Side-chain changes in an antibody Fv against a Porphyromonas N-acetyltransferase domain-containing protein

Target sequence, possibly a single domain of the protein: MTQISTSPKIQTSISATDGRIALIAGDEELGYLTFRVTPTGVALAEHTFVQPEHEGKGYAGLLAKAFFELCAQRGLRVRPICPYIKAYIHRHPELESFLEG

Starting Fv, heavy-chain and light-chain variable domains: VH: EVQLVESGGGLVQPGGSLRLSCAASGFTFDDYSMSWVRQAPGKGLEWVANIYTDGSDTYYLDSLKGRFTISRDNAKNSLYLQMNSLRAEDTAVYYCARMELYSVFAFDPWGQGTLVTVSS VL: DIQMTQSPSSLSASVGDRVTITCRASQGINKLLAWYQQKPGKAPKLLLYAAKYLQSGVPSRFSGSGSGTDFTLTISSLQPEDFATYYCQQSYRHPLTFGQGTKVEIK

The site was largely helical. One target helix presented Lys65, Phe68, Glu69, Leu70, Ala72 and Gln73, with Arg77 on a nearby strand. Beside it lay a patch made of Tyr88, His92, Glu94, Leu95, Ser97 and Phe98. In the starting design, heavy-chain CDR-H1 and CDR-H2 faced the helix, CDR-H3 spanned helix and patch, and the light chain met Glu94, Ser97, Phe98 and Arg77.

All structures and all shifts in binding described here came from computation, and none from measurement. Residues were numbered sequentially along each chain, without an antibody numbering scheme. Each variant was made from, and compared with, the best design so far, called the reference.

1. Light-chain Tyr49→Glu, in the framework, was predicted to bind worse. The tyrosine had rested against target Glu94, and with glutamate the complex could not be modelled reliably. The change removed an aromatic surface and put a negative charge beside an acidic target residue, either of which could have caused the loss. The starting design remained the reference.

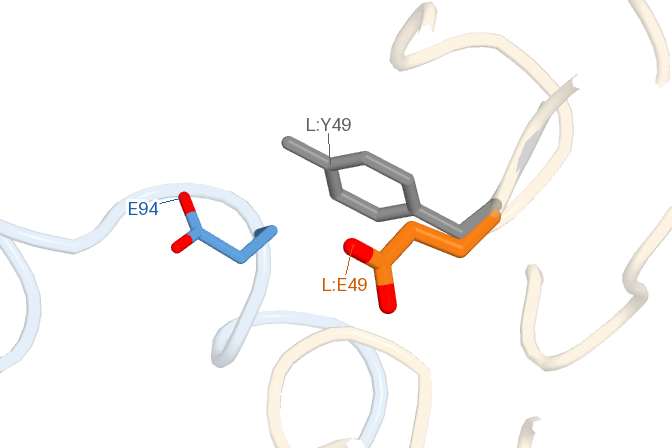
Light-chain Tyr49→Glu near target Glu94, with the variant laid onto the earlier design's pose, the old side chain in gray, the new one in orange and the target in blue. Throughout, dashed lines are the polar contacts of just the one model drawn; the text follows the consensus of the predictions, so the two can differ.

2. Heavy-chain Thr53→Glu, in CDR-H2, was also expected to be a weaker binder. Threonine had lain against target Glu69, whereas the variant settled into no trustworthy arrangement. A carboxylate so near Glu69 would probably be repelled, although there were no dependable new contacts to confirm this. Thr53 stayed.

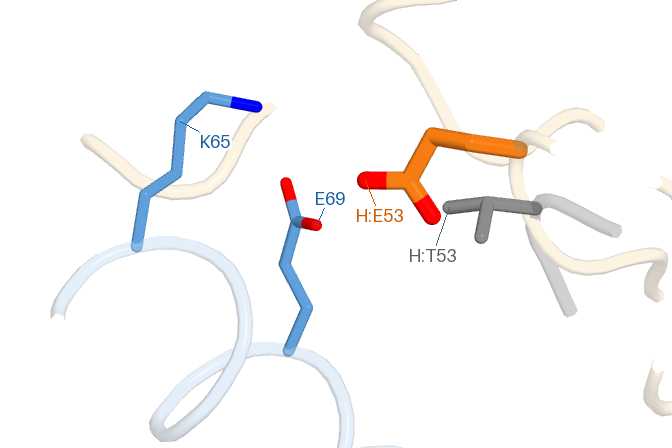
Heavy-chain Thr53→Glu, shown with target Lys65 and Glu69.

3. Light-chain His94→Pro, in CDR-L3, gave a large predicted gain. Histidine had only grazed target Gln73, while proline sat against Arg74 at the end of the helix. Heavy-chain Leu101 also picked up contact with Glu69, and light-chain Arg93 came close to the like-charged target Arg77, a possible cost. Proline offers a compact nonpolar ring and restricts the backbone, so it may have held the loop in a shape that fitted the helix end. This variant became the reference.

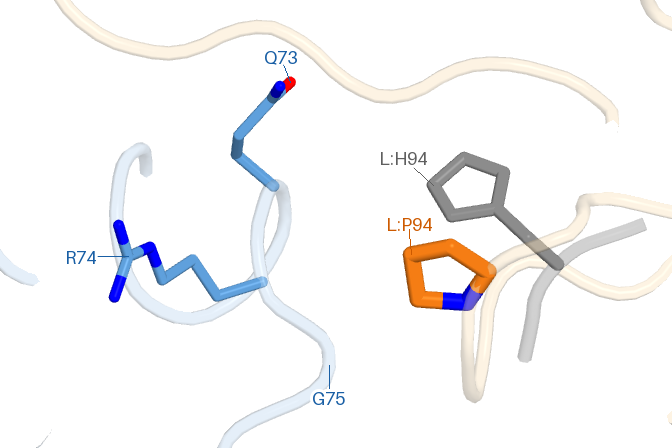
Light-chain His94→Pro, shown with target Gln73, Arg74 and Gly75.

4. Heavy-chain Leu101→Arg, in CDR-H3, was predicted to bind far worse. Leucine had nestled among target Phe68, Leu95 and Phe98, flanked by Lys65 and Glu69. With arginine, no credible complex emerged. This largely hydrophobic hollow seemed a poor place for a long, charged side chain that is costly to strip of water, even with Glu69 nearby. Leucine was retained.

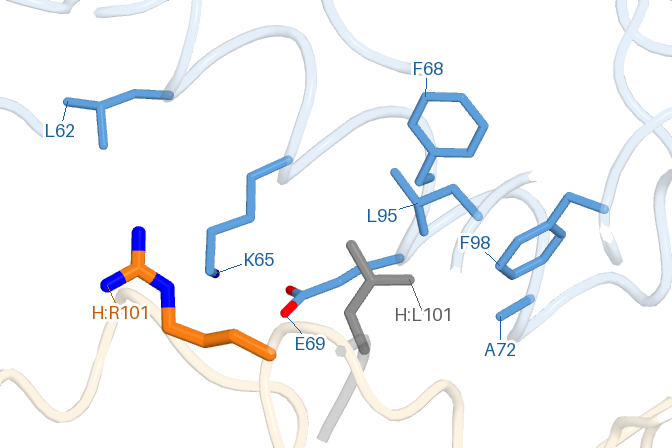
Heavy-chain Leu101→Arg, with surrounding target residues including Lys65, Phe68, Glu69, Leu95 and Phe98.

5. Light-chain Tyr92→Trp, in CDR-L3, left predicted binding about the same. Both residues lay against target Arg77 and made a backbone hydrogen bond with it. Nearby, light-chain Asn30 traded its hydrogen bond to the Ser97 backbone for simple contact with that residue. Either aromatic ring apparently served beside the arginine, and the larger one added nothing evident. The reference kept tyrosine.

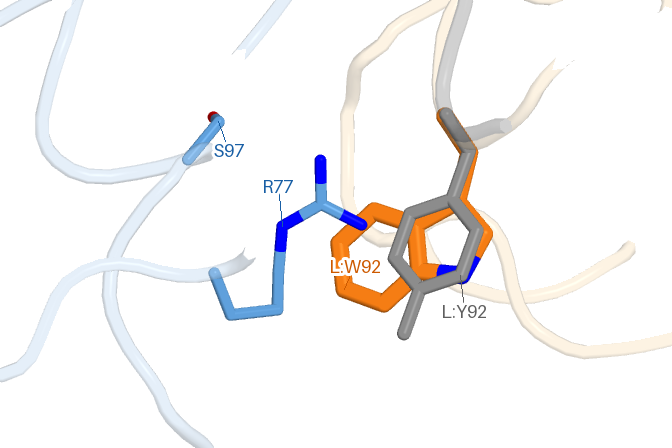
Light-chain Tyr92→Trp, shown with target Arg77 and Ser97.

6. Heavy-chain Tyr102→Asn, in CDR-H3, brought a large predicted loss. Tyrosine had contacted target Lys65, His92 and Leu95 and formed a hydrogen bond to Tyr88. Asparagine merely brushed His92 and Glu94. The neighbors shifted too: heavy-chain Leu101 lost Phe68, Glu69 and Phe98, while heavy-chain Phe105 gained Phe68 and Phe98, and heavy-chain Tyr32 met Lys65. The tyrosine probably both filled its own site and helped seat Leu101, tasks for which asparagine was too short. The change was dropped.

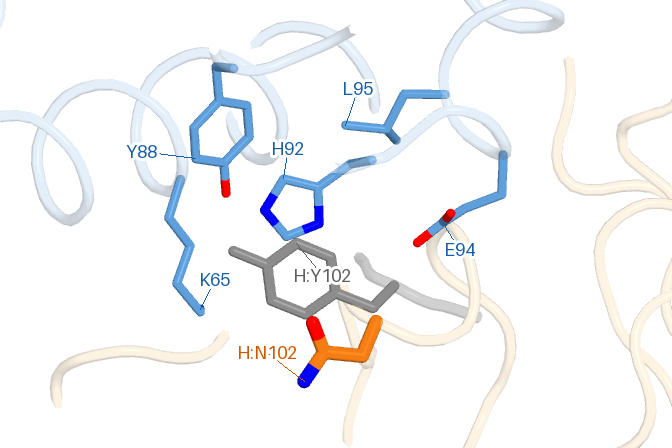
Heavy-chain Tyr102→Asn, shown with target Lys65, Tyr88, His92, Glu94 and Leu95.

7. Heavy-chain Thr53→Arg was predicted to bind better. Where threonine had simply touched target Glu69, arginine formed a salt bridge with it and reached Ile10 on a strand. The gain came despite the closeness of the positive Lys65 and the loss of hydrogen bonds from heavy-chain Asp31 to Lys65 and heavy-chain Ser33 to Glu69. Heavy-chain Tyr102 also slipped away from Leu95. Together with the glutamate result, this suggested that position 53 responded mainly to the negative charge of Glu69. The new reference carried Arg53 along with light-chain Pro94.

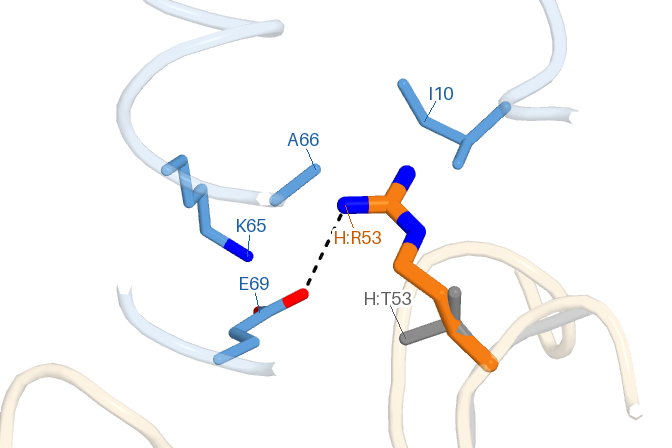
Heavy-chain Thr53→Arg, shown with target Ile10, Lys65, Ala66 and Glu69.

8. Heavy-chain Tyr52→Leu, in CDR-H2, was expected to be a weaker binder. In the reference, the tyrosine lay against target Thr12, Glu69 and Leu70 and made a hydrogen bond to the Ala66 backbone. Leucine kept Leu70 and touched Gln73 but gave up the rest. Contacts from heavy-chain Asp57 to Arg74, Leu101 to Glu69 and Tyr102 to Lys65 also disappeared. Hydrophobicity alone seemed insufficient here, since leucine lacked both the reach of the ring and its hydroxyl. Tyr52 stayed.

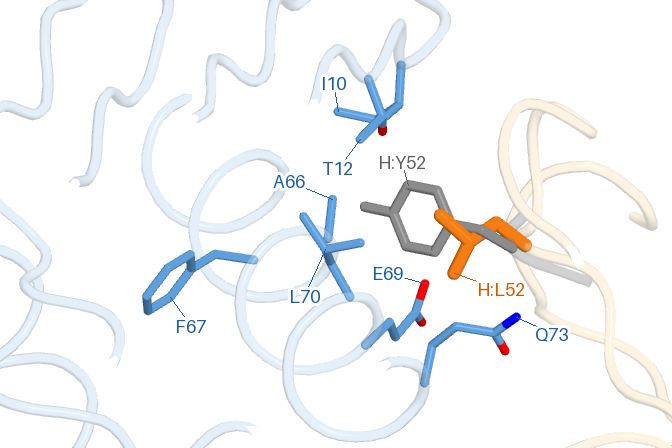
Heavy-chain Tyr52→Leu, with nearby target residues including Thr12, Ala66, Glu69, Leu70 and Gln73.

9. Heavy-chain Arg53→His produced a large predicted loss. Histidine still touched target Ile10, but the salt bridge to Glu69 was gone. Neither relief from the like charge of Lys65 nor the return of the heavy-chain Asp31 backbone hydrogen bond to it made up the difference. Histidine is shorter and mostly uncharged at neutral pH, which supported the inference that arginine helped through charge pairing more than through Ile10. Arginine was retained.

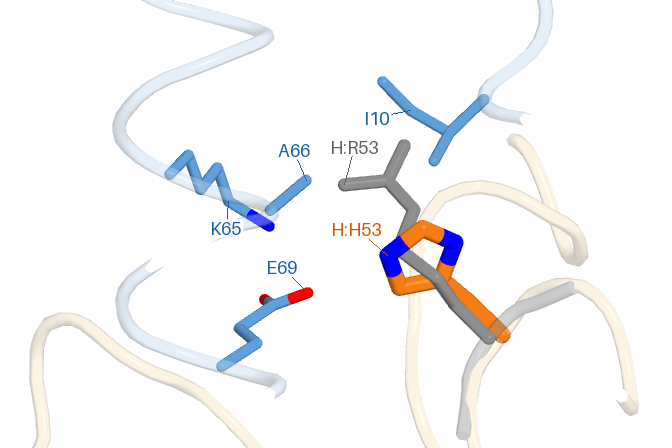
Heavy-chain Arg53→His, shown with target Ile10, Lys65, Ala66 and Glu69.

10. Heavy-chain Tyr59→Val, in CDR-H2, gave a predicted gain. The tyrosine had contacted target Gln73 in the starting design but only skimmed it in the current reference, whereas valine sat firmly against it. A small, branched side chain may have fitted the helix surface more readily than a long ring, though this modest difference in contact gave only a partial explanation. Val59 joined heavy-chain Arg53 and light-chain Pro94 in the reference.

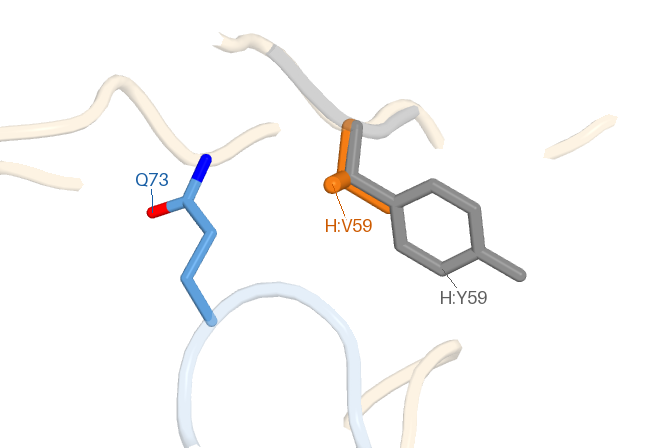
Heavy-chain Tyr59→Val, shown with target Gln73.

11. Light-chain Ser91→Tyr, in CDR-L3, was predicted to bind worse. Serine had made marginal contact with target Phe98, and tyrosine found no lasting partner on the target. The differences appeared in CDR-H3: heavy-chain Phe105 gained Phe68, Glu69 and Phe98, Leu101 lost Phe68, and Tyr102 lost both its packing and its hydrogen bond with Tyr88. The added bulk probably crowded the neighboring loop out of its preferred seat. The reference kept serine.

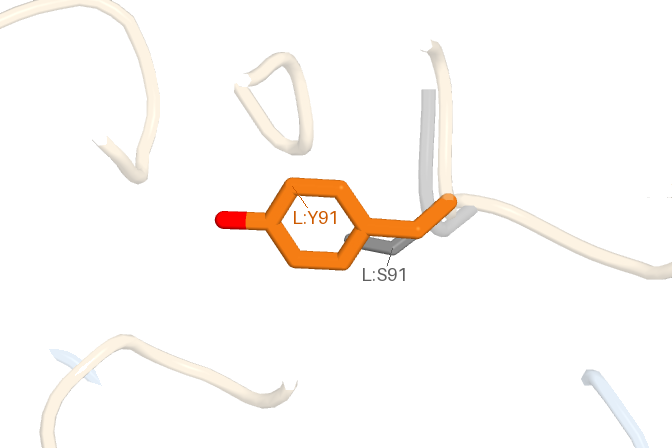
Light-chain Ser91→Tyr, with no target residue close enough to be drawn.

12. Heavy-chain Asp31→Ala, in CDR-H1, made no appreciable difference to predicted binding. By this stage the aspartate was only in glancing contact with target Lys65 and Glu69, and alanine behaved likewise. Heavy-chain Tyr102 exchanged packing against Tyr88 for contact with Leu95. The carboxylate appeared to contribute little at this edge of the site. The change was not carried forward.

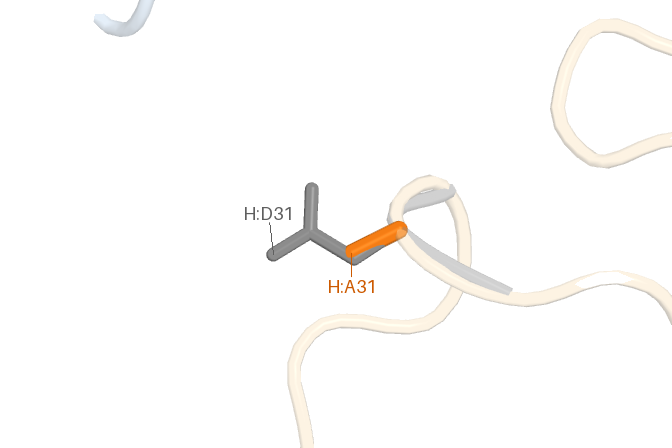
Heavy-chain Asp31→Ala, with no target residue near enough to appear.

13. Light-chain Leu32→Tyr, in CDR-L1, was expected to be a much weaker binder. Tyrosine preserved leucine's contacts with target Ser97 and Phe98 and added a hydrogen bond to Ser97. Light-chain Tyr92 gained a hydrogen bond to Arg77, and heavy-chain Asp57 and Phe105 gained contact with Gln73 and Glu69, respectively. However, heavy-chain Val104 lost Phe98, Phe105 lost Gln73, and Tyr102 no longer rested against Tyr88. The larger ring may have displaced CDR-H3, although the contacts did not fully explain the size of the loss. Leu32 stayed.

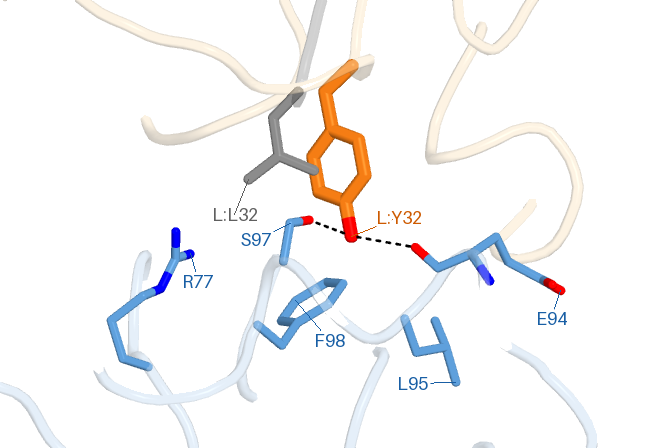
Light-chain Leu32→Tyr, with nearby target residues including Arg77, Ser97 and Phe98.

14. Heavy-chain Asp57→Arg, in CDR-H2, was predicted to bind far worse. Aspartate had formed a salt bridge with target Arg74, made backbone and side-chain hydrogen bonds with Gln73, and lain against Leu70. The variant could not be placed on the target with any certainty. Reversing the charge would replace attraction to Arg74 with repulsion and force a longer side chain into a close polar network, which likely accounted for the result. Aspartate was retained.

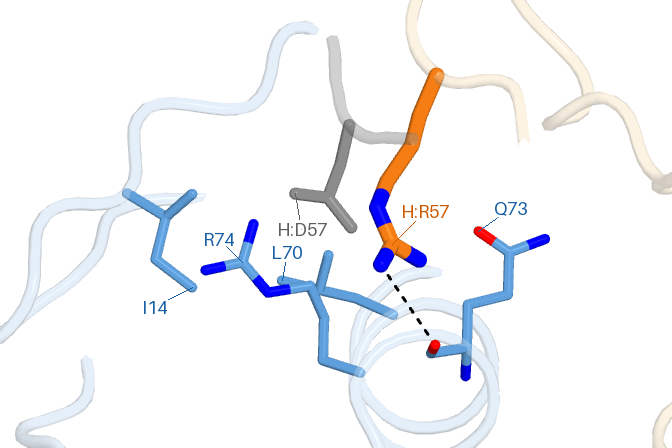
Heavy-chain Asp57→Arg, shown with target Ile14, Leu70, Gln73 and Arg74.

15. Light-chain Asn30→Gly, in CDR-L1, was predicted to bind about as well as the reference. Asparagine had touched target Ser97 and made a hydrogen bond to its backbone, whereas glycine scarcely reached it. Heavy-chain Tyr102 also lost its packing against Tyr88. As with variant 5, giving up the Ser97 hydrogen bond had no evident cost, perhaps because water can satisfy such groups at the rim of an interface. The reference was unchanged.

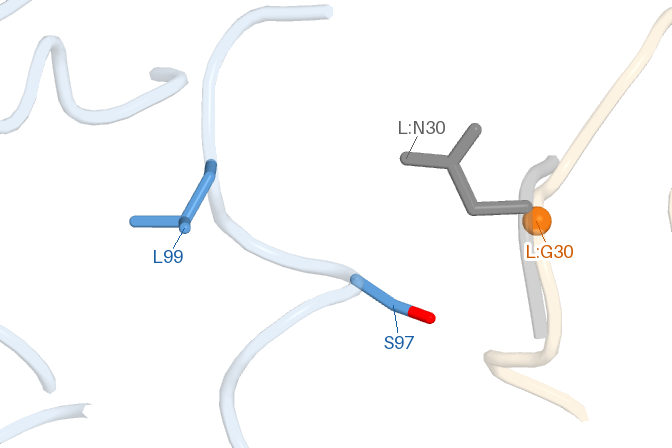
Light-chain Asn30→Gly, shown with target Ser97 and Leu99.

The best design overall was variant 10, carrying light-chain His94→Pro, heavy-chain Thr53→Arg and heavy-chain Tyr59→Val. It was predicted to bind far better than the starting design, and its interface was modelled with confidence. Its heavy chain also reached the target's N-terminal strand, where Asp30 formed a salt bridge with Lys9, Asp54 made hydrogen bonds with Thr12, and Ser56 rested against Thr12. Those binder positions were not varied.

Final Fv sequence: VH: EVQLVESGGGLVQPGGSLRLSCAASGFTFDDYSMSWVRQAPGKGLEWVANIYRDGSDTVYLDSLKGRFTISRDNAKNSLYLQMNSLRAEDTAVYYCARMELYSVFAFDPWGQGTLVTVSS VL: DIQMTQSPSSLSASVGDRVTITCRASQGINKLLAWYQQKPGKAPKLLLYAAKYLQSGVPSRFSGSGSGTDFTLTISSLQPEDFATYYCQQSYRPPLTFGQGTKVEIK

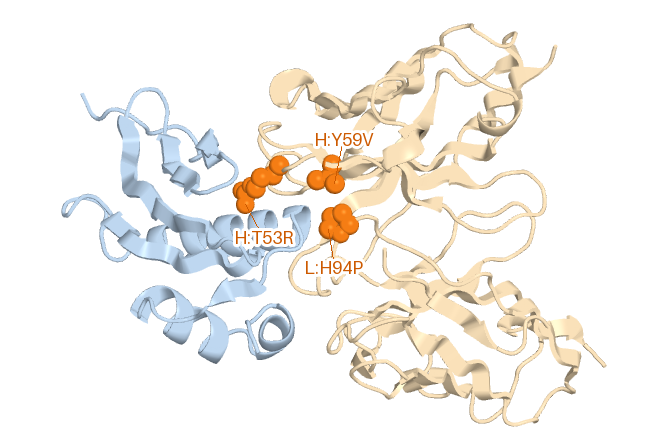
The whole final complex, with the target in pale blue, the binder in pale orange and the side chains that differ from the start as orange spheres.

For this target, the predictions favored a hydrophobic center in CDR-H3, with heavy-chain Leu101 among target Phe68, Leu95 and Phe98, and heavy-chain Tyr102 reaching Tyr88 and His92. Along the helix, they favored matching each local charge from the heavy chain: a long positive side chain at 53 for Glu69 and a short acidic one at 57 for Arg74 and Gln73. Heavy-chain 52 did better with a ring and hydroxyl able to reach the Ala66 backbone. Compact nonpolar residues suited the helix end, with heavy-chain Val59 against Gln73 and light-chain Pro94 against Arg74. Light-chain 92 accepted either tyrosine or tryptophan beside Arg77, while heavy-chain 31 and light-chain 30 tolerated trimming.

The predictions argued against acidic side chains facing target Glu69 or Glu94, and against arginine facing Arg74 or entering the hydrophobic hollow. They also disfavored shortening the tyrosines at heavy-chain 52 and 102, or adding bulk at light-chain 32 and 91, where larger rings appeared to unsettle CDR-H3 even when a new hydrogen bond formed.